User: The target is an ART-PolyVal-like domain-containing protein from Phyllobacteriaceae.

Target sequence: MSESDNIVIGYHGSYREITQFSALRYEGVGGIYFTLAADVAWSYAKDAYIDEDNVPTVMTASLRIRKPFPMTGIESQELTIERIAELKAQGYDAVYGMTAPGEEVVEVAVFDPDQIEITAVEARSEPEPSLPRF

Starting minibinder: SLKEIRIDAEANGKKVVVIIDAKGIKIEENGKEVKKKLLRFKLRRVLQEPSDDLAELIKKVMRHVYGKNARVRVELQ

Predicted structure:
């Protein structure tokens, strides 16, 4: 039985704009991660900094998900290609990360870039003081 | 797709080896496994990028964490 697709709005914070995600290219790194809270994504954008040319950026995305696997704790933050292969063999196409079983979903990792539609991009530089207006 | 990334770095007498494969990211400093949560996070971020410059992005991460004078070698397999 096919399940209807769920559309989940997620936020991805990074050291620069990402126009195309690629989760399948790199062994040891599985899943493409989105938080459900924009302020958390900004914290991740700061954590992603790698040099002075970076501009913290948050991508907003619509995520198409058919069958998410609920997961808790550190496991959801450290998905591997091996673990994703096991989940895909069981028909899952994403992970819902929770702080504890039955609690609110706070993070989503999708397994395929085709599940992602980027709908907005916001970049931030160092804040400048507001100037008075007359 | 790539089966393994090996990163070797040396800075101020510290030897760092990072292995990235299907089982995850393993980081050793002077032969001892370490967690280095922020390094792991930065590496995961650059690995999601479709880039002709993956090795250079990895070198930038390593120099950011271990110092601009770190000698870094990246092997993509």
């Amino acid at each position: 039985m096919s399940e209807s697709d769920n559309i989940v709005i997620g936020y991805h914070g990074s050291y620069r704009e990402i126009t195309q995600f690629s989760a399948l290219r790199y062994e040891g790194v599985g899943g493409i991660y989105f938080t459900l809270a924009a302020d958390v994504a900004w914290s991740y954008a700061k954590d992603a900094y790698i040099d002075e040319d970076n501009v913290p950026t948050v991508m907003t995305a619509s995520l198409r998900i058919r069958k998410p696997f609920p997961m808790t704790g550190i496991e959801s933050q450290e998905l591997t290609i091996e673990r994703i292969a096991e989940l895909k063999a069981q028909g899952y196409d994403a992970v819902y990360g929770m702080t504890a079983p039955g609690e609110e979903v706070v993070e989503v990792a999708v397994f395929d870039p085709d599940q992602i539609e980027i709908t907005a991009v916001e970049a931030r530089s160092e804040p400048e003081p507001s100037l008075p207006r007359f | 797709s790539l089966k393994e990334i090996r990163i070797d770095a040396e800075a101020n007498g510290k030897k760092v080896v990072v292995i990235i494969d299907a089982k995850g990211i393993k980081i050793e400093e002077n032969g001892k496994e370490v967690k280095k949560k922020l390094l792991r996070f930065k590496l995961r971020r650059v690995l999601q990028e479709p880039s002709d410059d993956l090795a250079e992005l990895i070198k930038k991460v390593m120099r950011h964490v271990y110092g601009k004078n770190a000698r870094v070698r990246v092997e993509l397999q």

Every structure and every verdict on binding here is a computed prediction, not a measurement.

What happens in the first round, with binder mutations L38H and R44K?

Reply: The pair is computed to be unfavorable, so the starting design remains the incumbent. In the binder's first helix, L38 packs on target D47, while R44 hydrogen-bonds to the backbone of target G28, G30 and L79. The mutant has no reliable predicted pose, and this round cannot separate the two mutations.

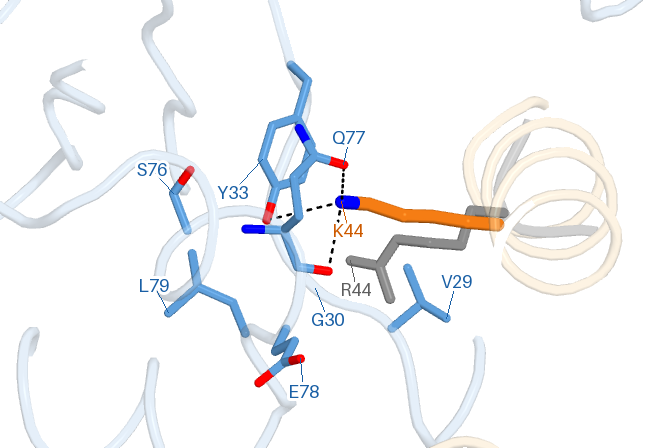
R44K near target V29, G30, Y33 and S76 to L79, with the old side chain gray, the new one orange and target residues blue. Here and below, any dashes link polar atoms that lie close in one sampled model; only those that persist from model to model count as bonds in the text.

User: What about K3Y and S51H, both in loops?

Reply: This design is superior by the score and becomes the incumbent. Y3, like the lysine, only grazes target E27. H51 gives up a backbone hydrogen bond to target R25 and just brushes R16. These contacts do not explain the gain, and neither mutation can be credited alone.

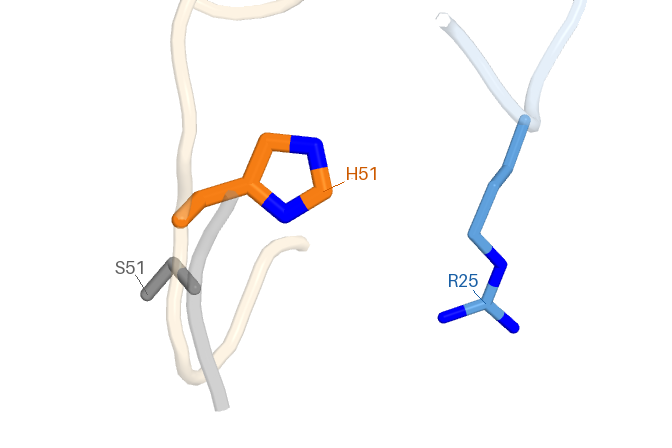
S51H with target R25.

User: And the neighboring loop mutations D21S and A22N?

Reply: Together they are inferior by the score and are dropped. Binder position 21 keeps its backbone hydrogen bond with target G28. A22, however, packs on target E82 and bonds to its backbone, whereas N22 makes only glancing contacts. Asparagine may be too large here, though D21S could contribute.

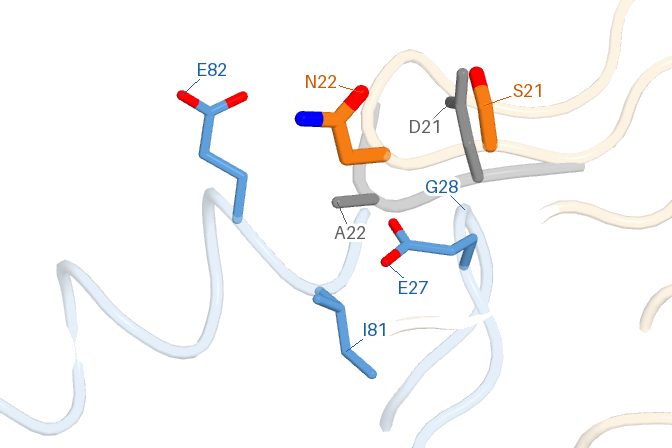
D21S and A22N with target E27, G28, I81 and E82.

User: How does E4K fare, in the first strand?

Reply: It is computed to be favorable and joins the incumbent. Binder E4 has no steady contact, but K4 packs on target E27, plausibly because a positive charge suits that acidic neighbor. Binder Y3 also settles in, packing on target Y26 and forming backbone hydrogen bonds with R25 and E27.

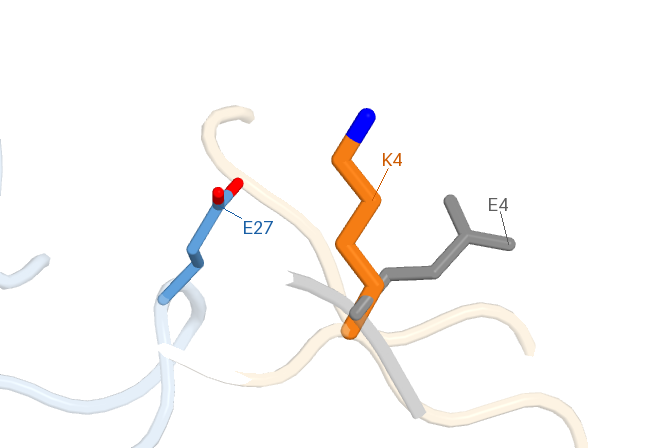
E4K with target E27.

User: What does Q48R do in the first helix?

Reply: It is far inferior by the score, so Q48 stays. The glutamine packs on target H12 and hydrogen-bonds to the backbone of Y33. Arginine instead lies against target L24, V29 and Y33 and bonds to the backbone of Q77. Binder F41, R45 and P50 each lose a contact, suggesting that the longer, charged side chain unsettles its surroundings.

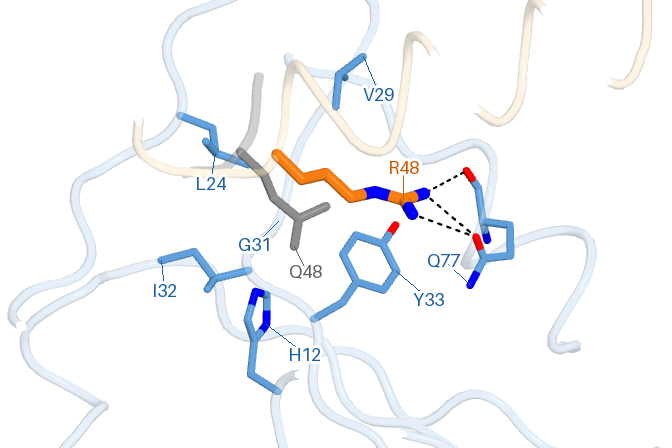
Q48R among target H12, L24, V29, G31, I32, Y33 and Q77.

User: And L2P, in the N-terminal loop?

Reply: It is computed to be about neutral, and the incumbent stands. Binder L2 packs on target R25, E27 and I81, and proline keeps the last two. The contact with R25 seems dispensable.

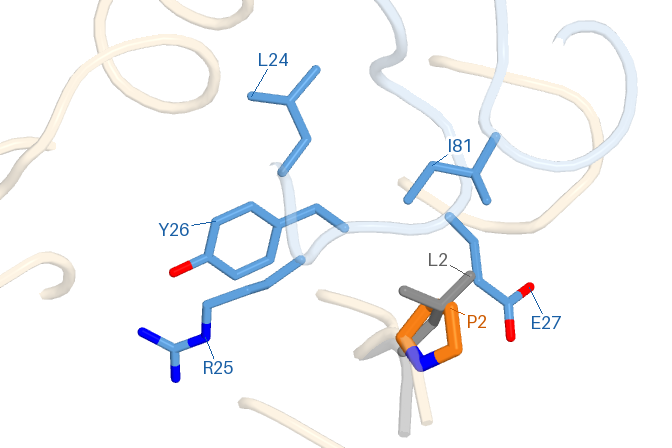
L2P with target L24 to E27 and I81.

User: What if Q48R is combined with L54P?

Reply: That combination is computed to be strongly unfavorable and is discarded. Binder R48 packs on target Y33 without the glutamine's hydrogen bond. In the second helix, L54 packs on target Y26, which P54 hardly reaches. Proline can also distort a helix, but Q48R is costly by itself, so the proline's share is unknown.

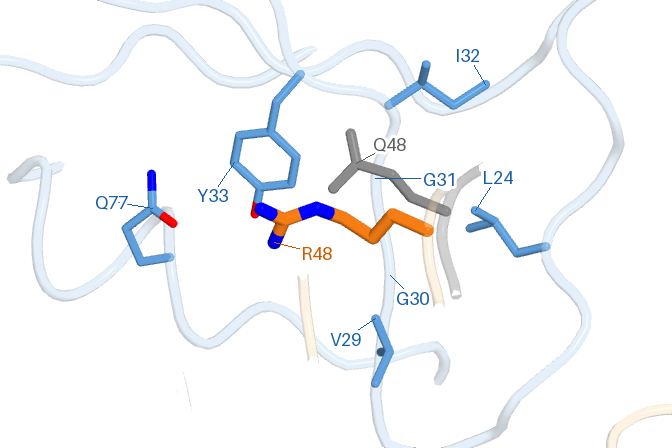
Q48R with target L24, V29 to Y33 and Q77.

User: How about A22G with R44K?

Reply: The result is roughly level by the score, leaving the incumbent unchanged. Binder G22 keeps the alanine's backbone hydrogen bond to target E27, which needs no side chain. K44 trades the arginine's bonds to target G28 and L79, and its packing on V29 and E78, for a bond to the backbone of Q77. A long, flexible cation may suffice, at least alongside G22.

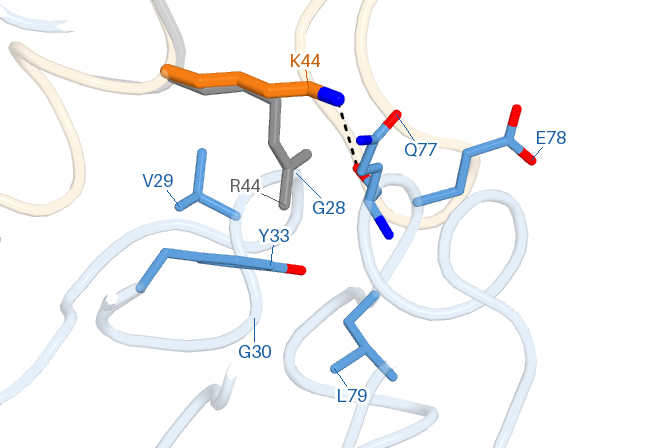
R44K with target G28 to G30, Y33 and Q77 to L79.

User: And L2P together with Q48R?

Reply: By the score, this pair is far inferior and is not kept. Binder P2 packs on target Y26 and E27. R48 now bonds to the backbone of target G30 and G31, while binder R44 loses its bonds to G28 and L79. Since L2P alone is neutral, Q48R is the likely cause, perhaps by crowding R44.

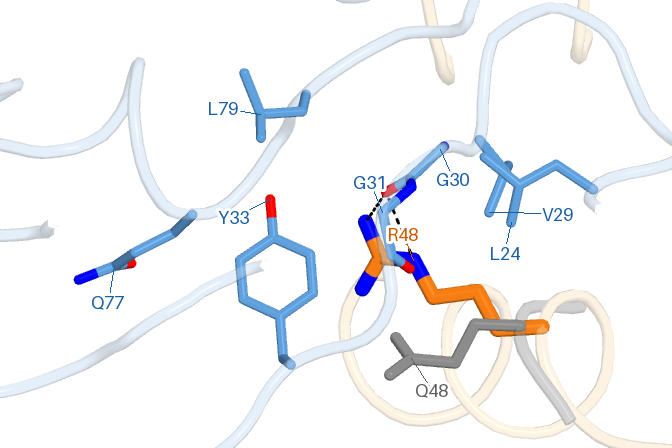
Q48R with target L24, V29 to G31, Y33, Q77 and L79.

User: What comes of K15T, in the second strand?

Reply: It is computed to be unfavorable, so the lysine remains. Neither residue touches the target steadily. Elsewhere, binder A22 gains packing on target E27 and binder K60 loses packing on target D51, but the contacts offer no clear explanation.

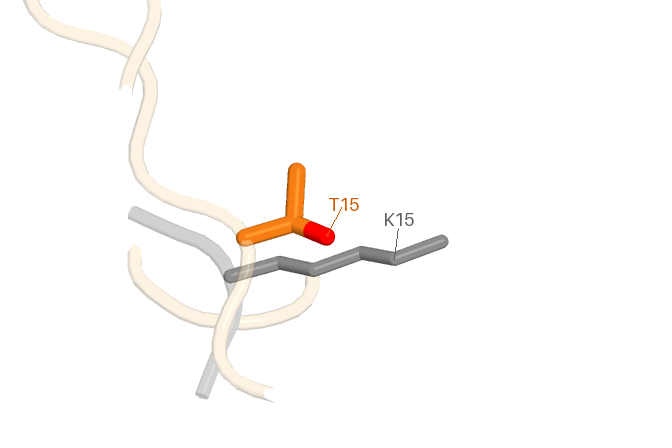
K15T, with no target residue near enough to be drawn.

User: And H64Y, in the second helix?

Reply: The mutant is superior by the score and takes over as the incumbent. Binder H64 packs on target Y49 and I50, and tyrosine extends that contact to D51 and E52. Its larger ring probably covers this loop better, enough to outweigh the loss of binder K60's salt bridge with target D51.

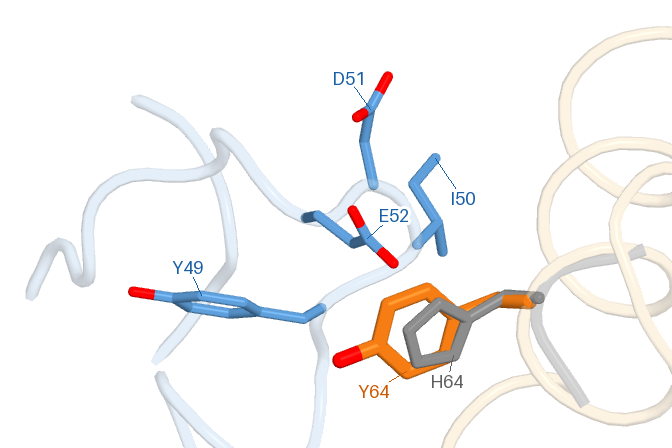
H64Y with target Y49, I50, D51 and E52.

User: What does L38H do by itself?

Reply: It is computed to be strongly unfavorable and is set aside. Binder L38 packs on target D47, while histidine scarcely touches it, and binder I20 loses contact with target G28. A branched, nonpolar side chain seems to fit better than a polar ring. With R44K tolerated alongside A22G, this also points toward L38H as the problem in the first round.

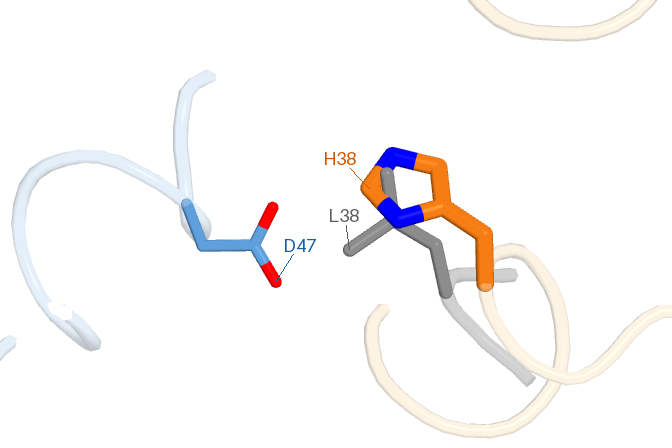
L38H with target D47.

User: How does L54R compare?

Reply: It is far inferior by the score, so L54 stays. The leucine packs on target Y26, but arginine makes only slight contact. Binder Y3, K4 and A22 also lose contacts with target R25 or E27. A hydrophobic partner for Y26 may help hold that whole target loop against the binder.

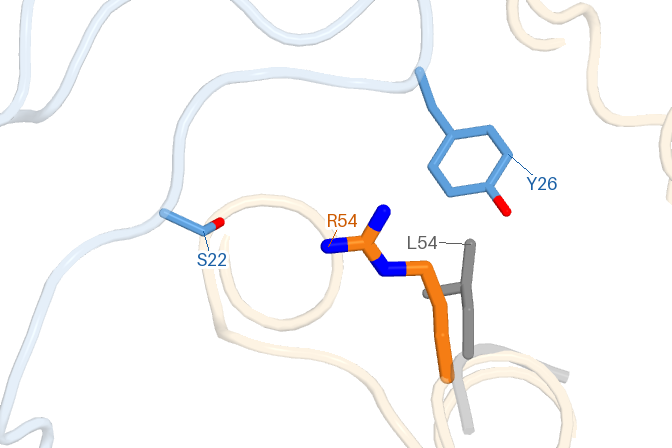
L54R with target S22 and Y26.

User: And V61Y, also in the second helix?

Reply: This mutation is computed to be strongly unfavorable, and the incumbent holds. Tyrosine keeps the valine's packing on target I50 and adds a hydrogen bond to the backbone of A48. However, binder L38 and F41 both lose target D47, and F41 loses A48 too. The bulky ring probably pushes the first helix off that patch.

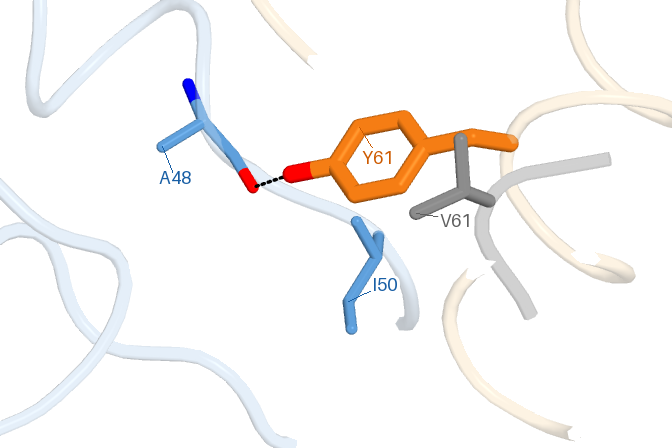
V61Y with target A48 and I50.

User: What about R45A, in the first helix?

Reply: Alanine is far inferior by the score and is not adopted. Binder R45 packs on target H12 and hydrogen-bonds to the backbone of G13, whereas A45 touches only target A48. New salt bridges from binder E49 and K60 do not compensate, which suggests that the arginine's reach to the target strand matters.

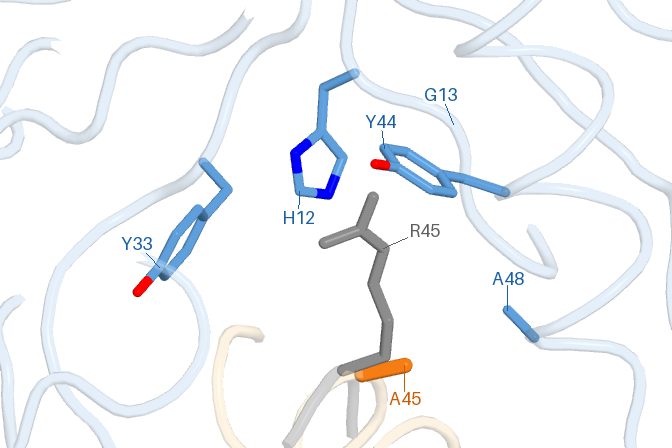
R45A with target H12, G13, Y33, Y44 and A48.

User: And R44H with L47I, in the same helix?

Reply: The two together are computed to be strongly unfavorable and are dropped. Binder H44 still packs on target V29 but loses E78 and the hydrogen bonds to G28, Q77 and L79. Binder I47 keeps target V29 but loses Y26. Histidine is shorter than arginine and mostly uncharged, and isoleucine branches closer to the backbone than leucine, so either could be responsible.

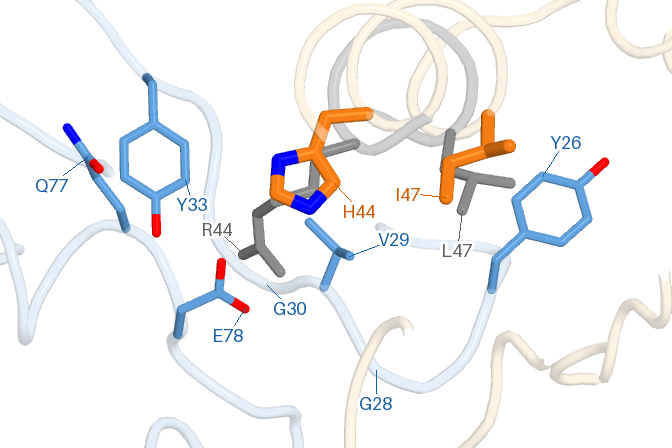
R44H and L47I with target Y26, G28 to G30, Y33, Q77 and E78.

User: What happens with Y64Q?

Reply: Glutamine is far inferior by the score, so Y64 stays. Binder Q64 hydrogen-bonds to the backbone of target Y49 and I50, but packs only on I50, where tyrosine covers Y49 through E52. Binder K60 regains its salt bridge with target D51, yet broad ring packing appears to matter more than these polar contacts.

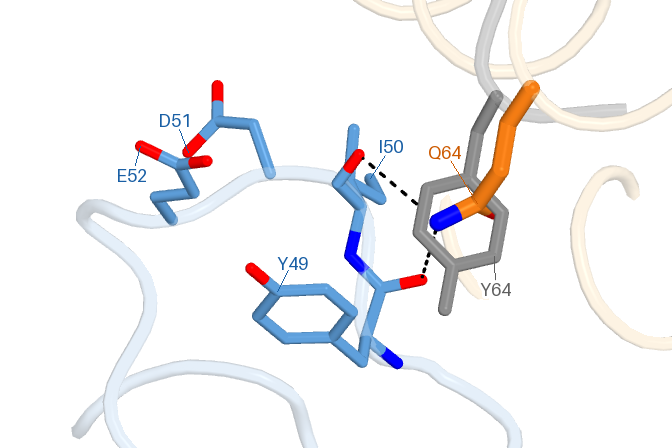
Y64Q with target Y49, I50, D51 and E52.

User: Which design is best overall?

Reply: It is the incumbent carrying K3Y, E4K, S51H and H64Y. It is far superior to the start by the score, and its interface is predicted with confidence.

Final sequence: SLYKIRIDAEANGKKVVVIIDAKGIKIEENGKEVKKKLLRFKLRRVLQEPHDDLAELIKKVMRYVYGKNARVRVELQ

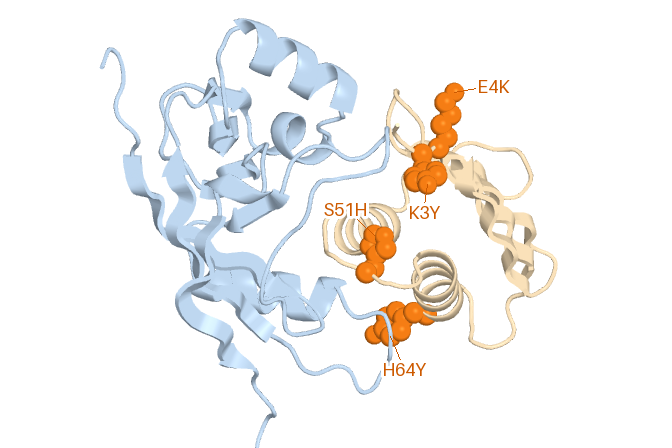
The final complex, with the target pale blue, the binder pale orange and side chains that differ from the start as orange spheres.

User: What does this target want from a binder?

Reply: Along the target's R25 to V29 loop, the predictions favor a positive residue at binder position 4 beside E27, and leucine at 54 against Y26. Binder L47, Y3 and H51 also contact Y26 in the final model, though none is tested alone. Small residues appear to suit position 22, and position 2 tolerates proline.

In the binder's first helix, they favor L38 against target D47, R45 reaching target H12 and G13, and Q48 bonding to the backbone of target Y33. Position 44 seems to need a long cation, either arginine or possibly lysine. At the target's Y49 to E52 loop, they favor a compact valine at binder position 61 and a broad aromatic ring at 64.

They weigh against histidine at binder position 38, alanine at 45, arginine at 48 or 54, tyrosine at 61, glutamine at 64 and, for unclear reasons, threonine at 15. Above all, they disfavor giving up established packing for an extra hydrogen bond or salt bridge.